# Minibinder mutations against 7,8-dihydroneopterin aldolase

The target was 7,8-dihydroneopterin aldolase from Coccomyxa.

Target sequence: MQTVVPTHRRYATGVIVPGIPAGPDKIHLNGLVFHGYHGVLPEENKLGQKFVVDAQLFCDLQTPGLSDELVDTVDYAAVYKDIKLIMEGKPHKLLESVAEDIAGTVLQDYEKVLGIKIKIQKPQVAIEGVVKYLGVEVERYRHDHDDIP

Starting binder sequence: LKELAKQGVAIMLLGTYESYAEVRAFLQEQIDEGDAYAERNGPESVEDDDKERYEVRKAAVAVVDELEAAQ

Modelled complex:
């Protein structure tokens, strides 16, 4: 049983600012497909495979929605290019490491991004015949590194 | 080499590669880019890891041809 105010602790890791809606506005970069070489198997590292990435950027969309100015929003075309460089770049052994690299890069380079949720899926031979994809999903907020013990 | 290529082609087909033709096209594009790079920069400019991937890709094209013919 979770006994400590679980809802507001998630809000505590994300910044709630007066005038910003309590639920996070999001930019979606969904269904991104890249040929990458991540994995521990030689065939993965040598021939590679398609990975699917879904990213959600948590940010204020009201300000750019009212202003209609590109400078007020997150340059998500640039974010896409950063994701592409990581996904198609140096092989990682673990998808967790790839996801951390993406999340860290985006939070570092795009100050308007308050948080990111990233899901990376790769094809996998079925474990007991039912799994088509395996993947990881991580969620990181601008202050995640402040809590490292 | 051929077993590695078979395993790799199988993994590609499990994912979003939807046909033998799509897998072959990707592999051939990568082979052609490698050939163009070597032509522009000289064959000694090609790193060992790239040479290994190139050879595996060529073996994988042959595997794709065998699998398609067997269907």
């Amino acid at each position: 049983m979770q006994t400590v105010v679980p809802t507001h602790r998630r809000y505590a890791t994300g910044v709630i600012v007066p005038g910003i809606p309590a639920g996070p506005d999001k930019i979606h970069l969904n269904g991104l497909v890249f040929h990458g070489y991540h994995g521990v198997l030689p065939e993965e590292n040598k021939l590679g495979q398609k990975f699917v990435v879904d990213a959600q950027l948590f940010c204020d969309l009201q300000t750019p929605g009212l202003s209609d100015e590109l400078v007020d929003t997150v340059d998500y075309a640039a974010v896409y290019k950063d994701i592409k460089l990581i996904m198609e770049g140096k092989p990682h052994k673990l998808l967790e490491s790839v996801a951390e690299d993406i999340a860290g890069t985006v939070l570092q380079d795009y100050e308007k991004v308050l948080g990111i949720k990233i899901k990376i899926q790769k094809p996998q031979v079925a474990i007991e015949g039912v799994v088509k994809y395996l993947g990881v999903e991580v969620e990181r907020y601008r202050h995640d590194h402040d809590d490292i013990p | 080499l051929k077993e590695l290529a078979k395993q790799g082609v199988a993994i590609m087909l499990l994912g979003t590669y939807e046909s033998y033709a799509e897998v072959r096209a990707f592999l051939q594009e990568q082979i052609d880019e490698g050939d163009a790079y070597a032509e522009r920069n000289g064959p000694e400019s090609v790193e060992d890891d790239d040479k290994e991937r190139y050879e595996v890709r060529k073996a994988a094209v042959a595997v794709v041809d065998e699998l398609e013919a067997a269907q």

All structures and binding changes described here were predicted by computation, and none was observed experimentally.

## Step 1: G8R/A60L

G8R/A60L was predicted to impair binding. Both mutations enlarged small residues, in binder helices 1 and 3. Neither the starting design nor the variant could be placed reliably on the target, so contacts offered no explanation. The starting design remained the parent sequence.

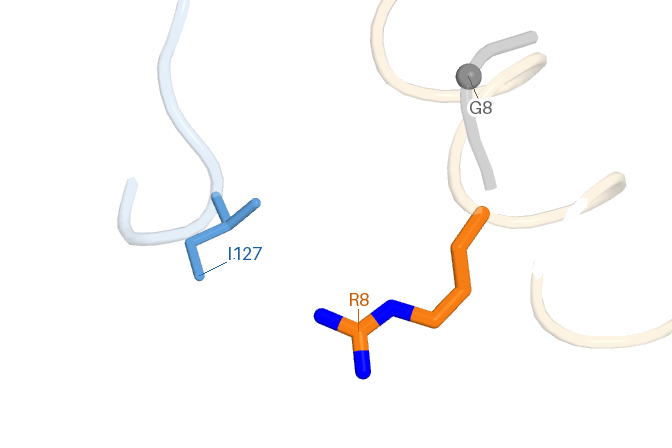
G8R near target I127, with the old binder laid onto the new pose, the old side chain gray, the new one orange and target residues blue. These views use one predicted model apiece and draw its polar contacts as dashes; some don't hold up in repeat predictions, and the text doesn't count them.

## Step 2: I11R/R57Q

With I11R/R57Q, the modelled interface improved, and a defined binding pose emerged. R11 in binder helix 1 formed a salt bridge with target E44 and a hydrogen bond to target Q49, interactions that an isoleucine side chain cannot make. Q57 in helix 3 rested against target L47. Either mutation could have been responsible, and both entered the parent sequence.

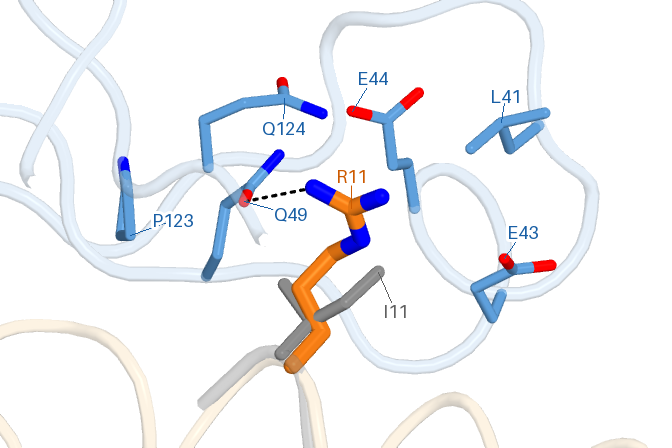
I11R among target L41, E43, E44, Q49, P123 and Q124.

## Step 3: R11K/R53E

R11K/R53E was expected to reduce affinity. K11 kept the salt bridge to target E44, but lost the hydrogen bond to Q49 and lay near the like-charged target K122. In binder helix 3, R53 had lain against target Y37 and K46 and hydrogen-bonded to the N45 backbone, whereas the shorter E53 only grazed Y37 and K46. Either loss may have mattered, and both arginines stayed.

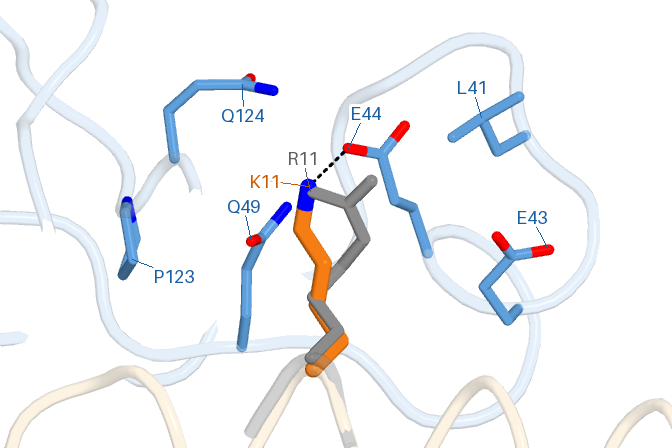
R11K with target E43, E44, Q49 and Q124 among the surrounding residues.

## Step 4: V9F/E52A

V9F/E52A was predicted to be strongly deleterious, and the variant had no reliable pose. Alanine could not replace the salt bridge from E52, in binder helix 3, to target K46. The bulky phenylalanine might also have disturbed helix 1, where V9 had only brushed target L47. The pair was discarded.

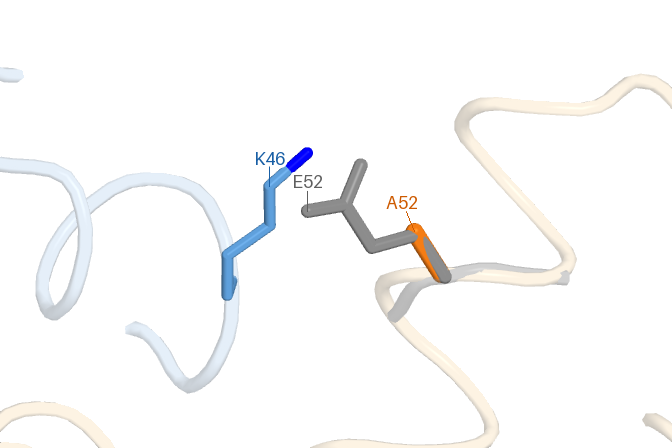
E52A beside target K46, with the variant laid onto the earlier design's pose.

## Step 5: F26Y/D50Q

F26Y/D50Q was predicted to be neutral. In binder helix 2, tyrosine preserved the phenylalanine's contact with target H35 and added a hydrogen bond to target Y37, to no net benefit. Binder position 50 made no lasting target contact with either side chain. The parent sequence was unchanged.

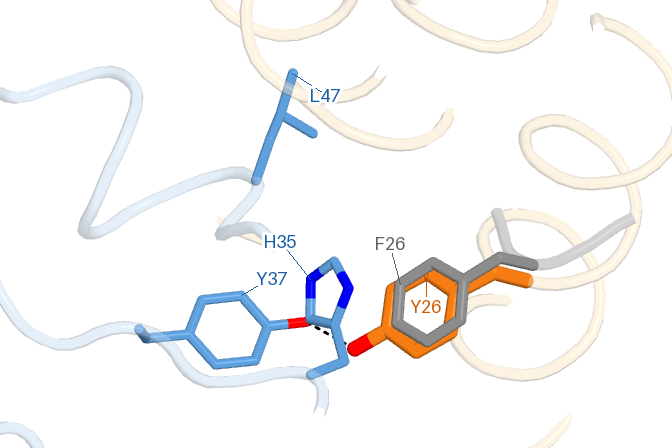
F26Y with target H35, Y37 and L47.

## Step 6: E52D/Q57P

The modelled interface deteriorated with E52D/Q57P, and the pose became uncertain. Aspartate kept the charge of binder E52 but had less reach toward target K46. Proline, replacing the glutamine next to target L47, lacks a backbone NH and may have distorted helix 3. Neither mutation was kept.

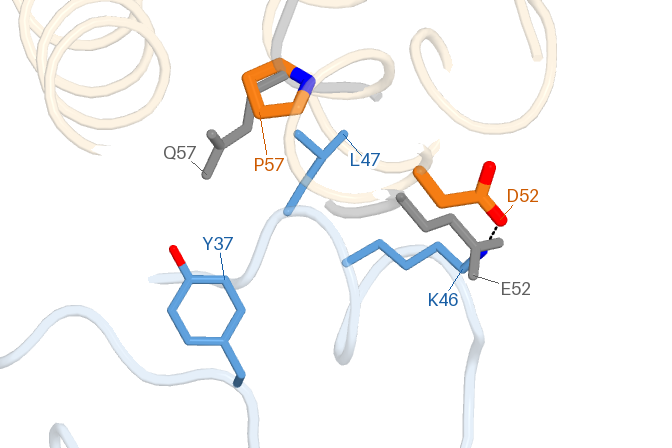
Q57P and E52D near target Y37, K46 and L47.

## Step 7: E52W

On its own, E52W was predicted to impair binding, and it was rejected. A large neutral ring replaced the carboxylate paired with target K46, and the binder no longer docked convincingly. This suggested that the site needed a charge partner more than added bulk.

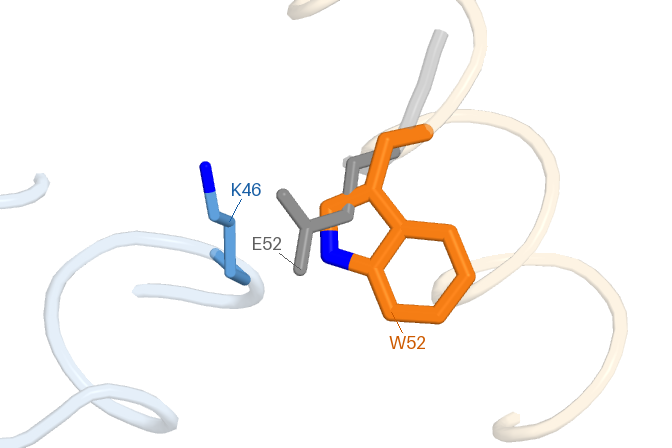
E52W beside target K46.

## Step 8: E22R/E52D

E22R/E52D was expected to reduce affinity sharply, and left no dependable pose. E22 in binder helix 2 had formed a salt bridge with target K50, which arginine would tend to repel, while E52D again shortened the partner of target K46. Disturbing both charge pairs plausibly explained the size of the loss. The glutamates were retained.

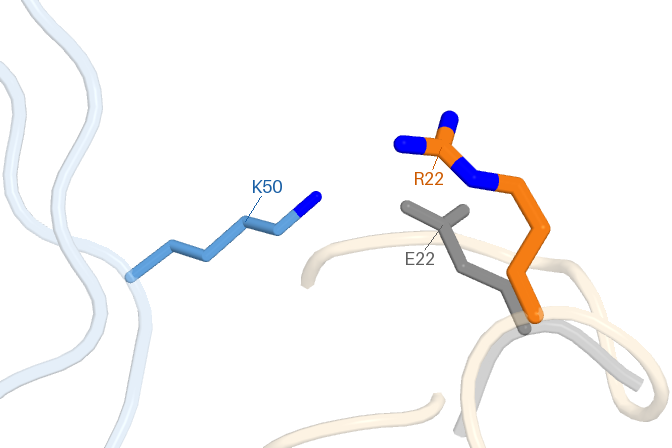
E22R near target K50, with the variant laid onto the earlier design's pose.

## Step 9: A5L/L14A

A5L/L14A was predicted to be deleterious and was not carried forward. In binder helix 1, A5 had made marginal contact with target L47, and L14 had sat against target V125. The variant could not be positioned with confidence, perhaps through crowding at position 5 or loss of hydrophobic contact at 14.

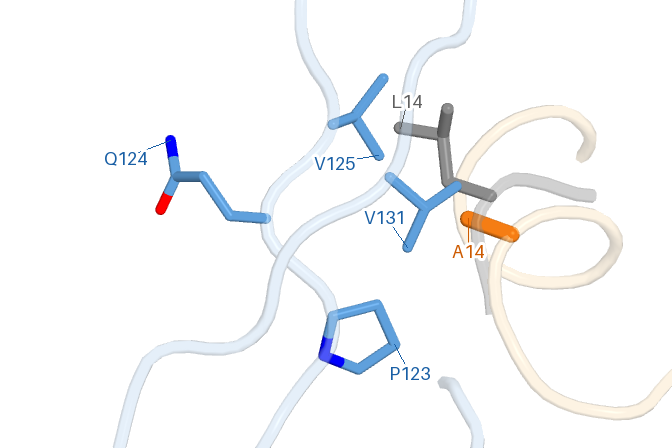
L14A near target P123, Q124, V125 and V131.

## Step 10: G8L

G8L was expected to enhance affinity, and it joined the parent sequence. Glycine had only skimmed target E43 and L47, whereas leucine settled against L47 and probably also steadied binder helix 1. The pose shifted: binder L4 left target P42 and E43, Q7 moved from E43 to L47, and R11 gained contact with L47 and a hydrogen bond to the target G48 backbone.

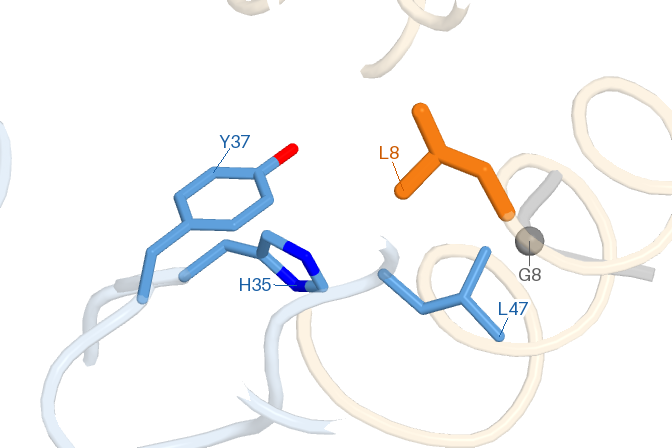
G8L with target H35, Y37 and L47, the old binder laid onto the new pose.

## Step 11: L8V

L8V was predicted to impair binding, so leucine stayed. Valine still touched target L47, although a salt bridge between binder D50 and target K90 disappeared. The local contacts explained little, but a β-branched side chain may have suited the helix less well.

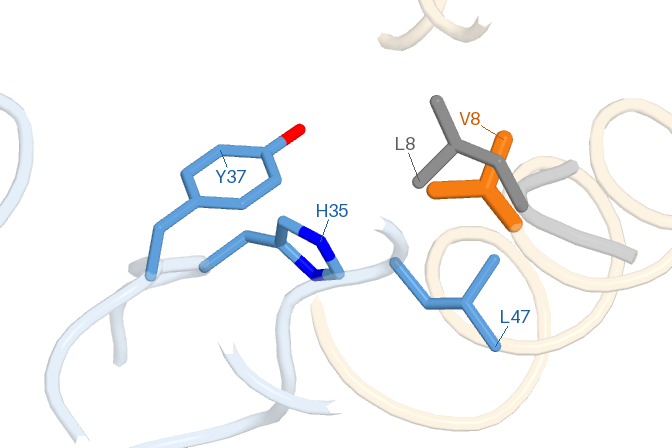
L8V with target H35, Y37 and L47.

## Step 12: Y17F/F26M

With Y17F/F26M, the modelled interface deteriorated. F17, in a binder loop, met target H35 more fully than tyrosine had. However, F26 had lain against target H35, Y37 and E88, and methionine retained only E88. Binder Q30 exchanged its hydrogen bond to the E88 backbone for one to Y37, which binder L8 now also touched. Losing the ring at 26 was a plausible cause, and the pair was dropped.

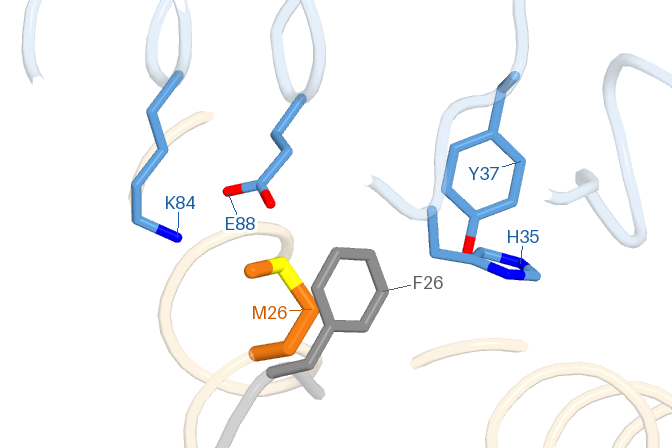
F26M among target H35, Y37, K84 and E88.

## Step 13: Q7K

Q7K was predicted to leave binding essentially unchanged and was not adopted. The lysine in binder helix 1 kept the contact with target L47 and added a salt bridge to target E43, while binder E52 lost its packing against target K46. Exposed charge pairs often yield little, because both partners must shed water.

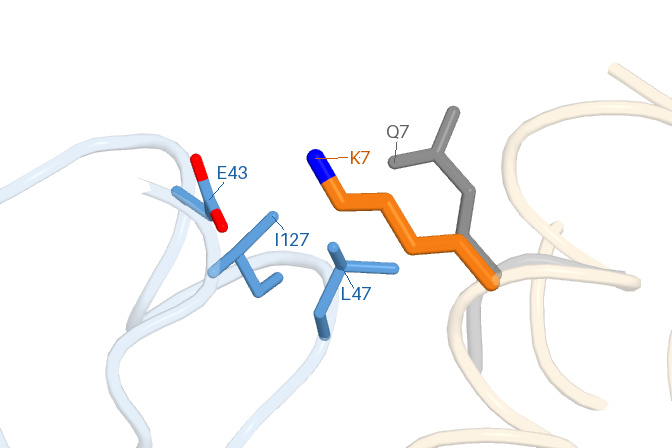
Q7K with target E43, L47 and I127.

## Step 14: L8A/E33N

L8A/E33N was predicted to be beneficial, and the variant became the parent sequence. Alanine still reached target L47, and binder Y17 gained contact with target H35. Position 33 in binder helix 2 had no persistent target contact before or after. A small, helix-favoring residue may have sufficed at position 8, although an indirect effect of E33N could not be excluded.

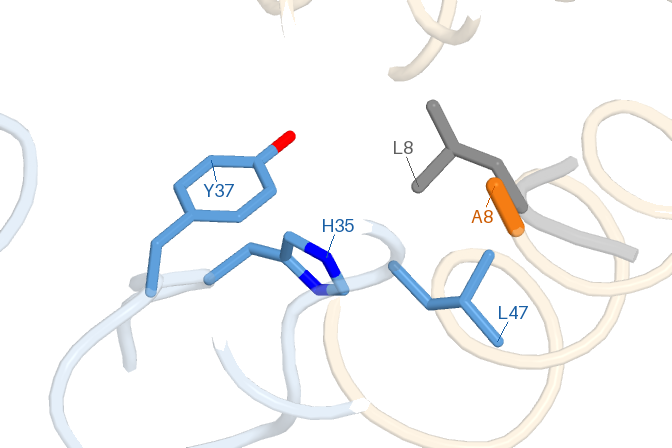
L8A with target H35, Y37 and L47.

## Step 15: R11I/M12L

R11I/M12L was expected to have little effect on affinity. In binder helix 1, I11 still touched target L47 but could not hydrogen-bond to the G48 backbone, and L12 took over methionine's contact with target H35. Binder A8, T16 and Y17 lost contact with target L47, F34 and H35, respectively. Why these losses cost so little was unclear. The parent sequence stood.

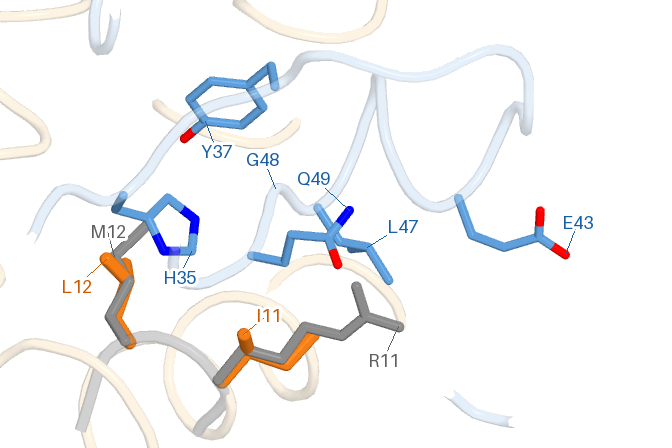
R11I and M12L near target H35, Y37, E43, L47, G48 and Q49.

## Step 16: T16V/Y17F

The modelled interface improved with T16V/Y17F, and both mutations were kept. At the end of binder helix 1, valine preserved threonine's contacts with target strand residues V33, F34 and H35 and added K50. F17 stayed against H35, while a salt bridge between binder E29 and target K84 was lost. Each mutation removed a hydroxyl, which may have made this patch easier to bury, but their contributions were not separated.

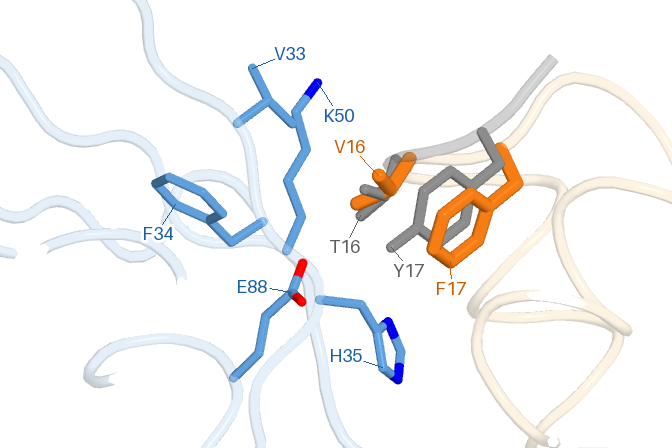
T16V and Y17F with target V33, F34, H35, K50 and E88.

## Step 17: F17V

F17V was predicted to impair binding severely and was discarded. Valine made no sustained contact with the target, so the loop lost its hold on target H35. Binder E52 also lost its salt bridge to target K46, although R53 gained contact with target N45. The reach and flat face of an aromatic ring appeared important here.

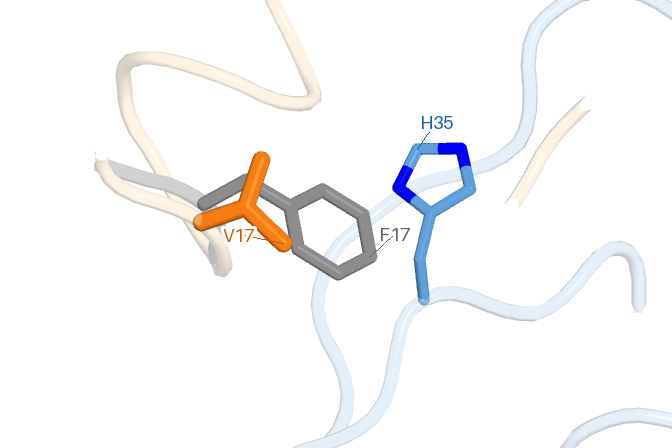
F17V beside target H35.

## Step 18: Q30N

Q30N was expected to reduce affinity, and glutamine was retained. Q30 in binder helix 2 had hydrogen-bonded to the backbone of target E88, but asparagine, one methylene shorter, made only glancing contact with target Y37 and E88. Binder R53 gained contact with target N45, and binder E29 no longer sat near the like-charged E88, but these changes apparently did not compensate.

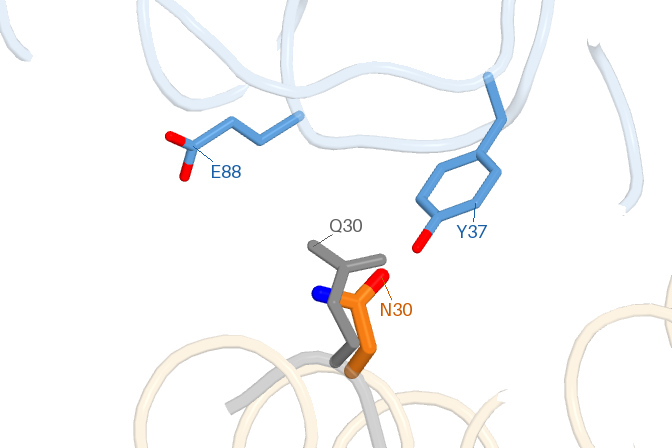
Q30N with target Y37 and E88.

## Final design

The best design came from step 16 and carried G8A/I11R/T16V/Y17F/E33N/R57Q. It was predicted to bind far better than the starting design, with a confidently modelled interface.

Final binder sequence: LKELAKQAVARMLLGVFESYAEVRAFLQEQIDNGDAYAERNGPESVEDDDKERYEVQKAAVAVVDELEAAQ

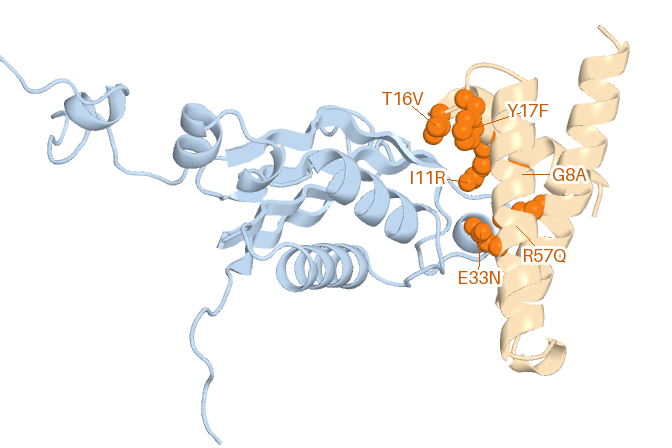
The final complex, with the target pale blue, the binder pale orange and side chains that differ from the start as orange spheres.

## What the target wants from a binder

The predictions favored nonpolar contact around target L47 and H35. Binder L4, Q7, A8 and R11 surrounded L47, with leucine preferred to glycine or valine at position 8, and alanine better still when paired with E33N. R11 also bonded to the target G48 backbone, but was replaceable in combination with M12L. Binder M12, V16, F17 and F26 covered H35, where the predictions favored a compact hydrophobic residue at 16 and aromatic rings at 17 and, less certainly, 26.

The preferred polar contacts used long side chains: binder E52 paired with target K46, and Q30 reached the target E88 backbone. Binder R53 lay against target Y37 and P91, and Q57 hydrogen-bonded to Y37.

The predictions argued against shrinking F17, shortening Q30 or replacing E52, since every variant at 52 lost its defined pose. Charge reversal at binder 22 or 53 and proline at 57 were also disfavored, though each was tested only alongside another mutation. Extra polar contacts from Q7K or from F26Y/D50Q brought no predicted gain.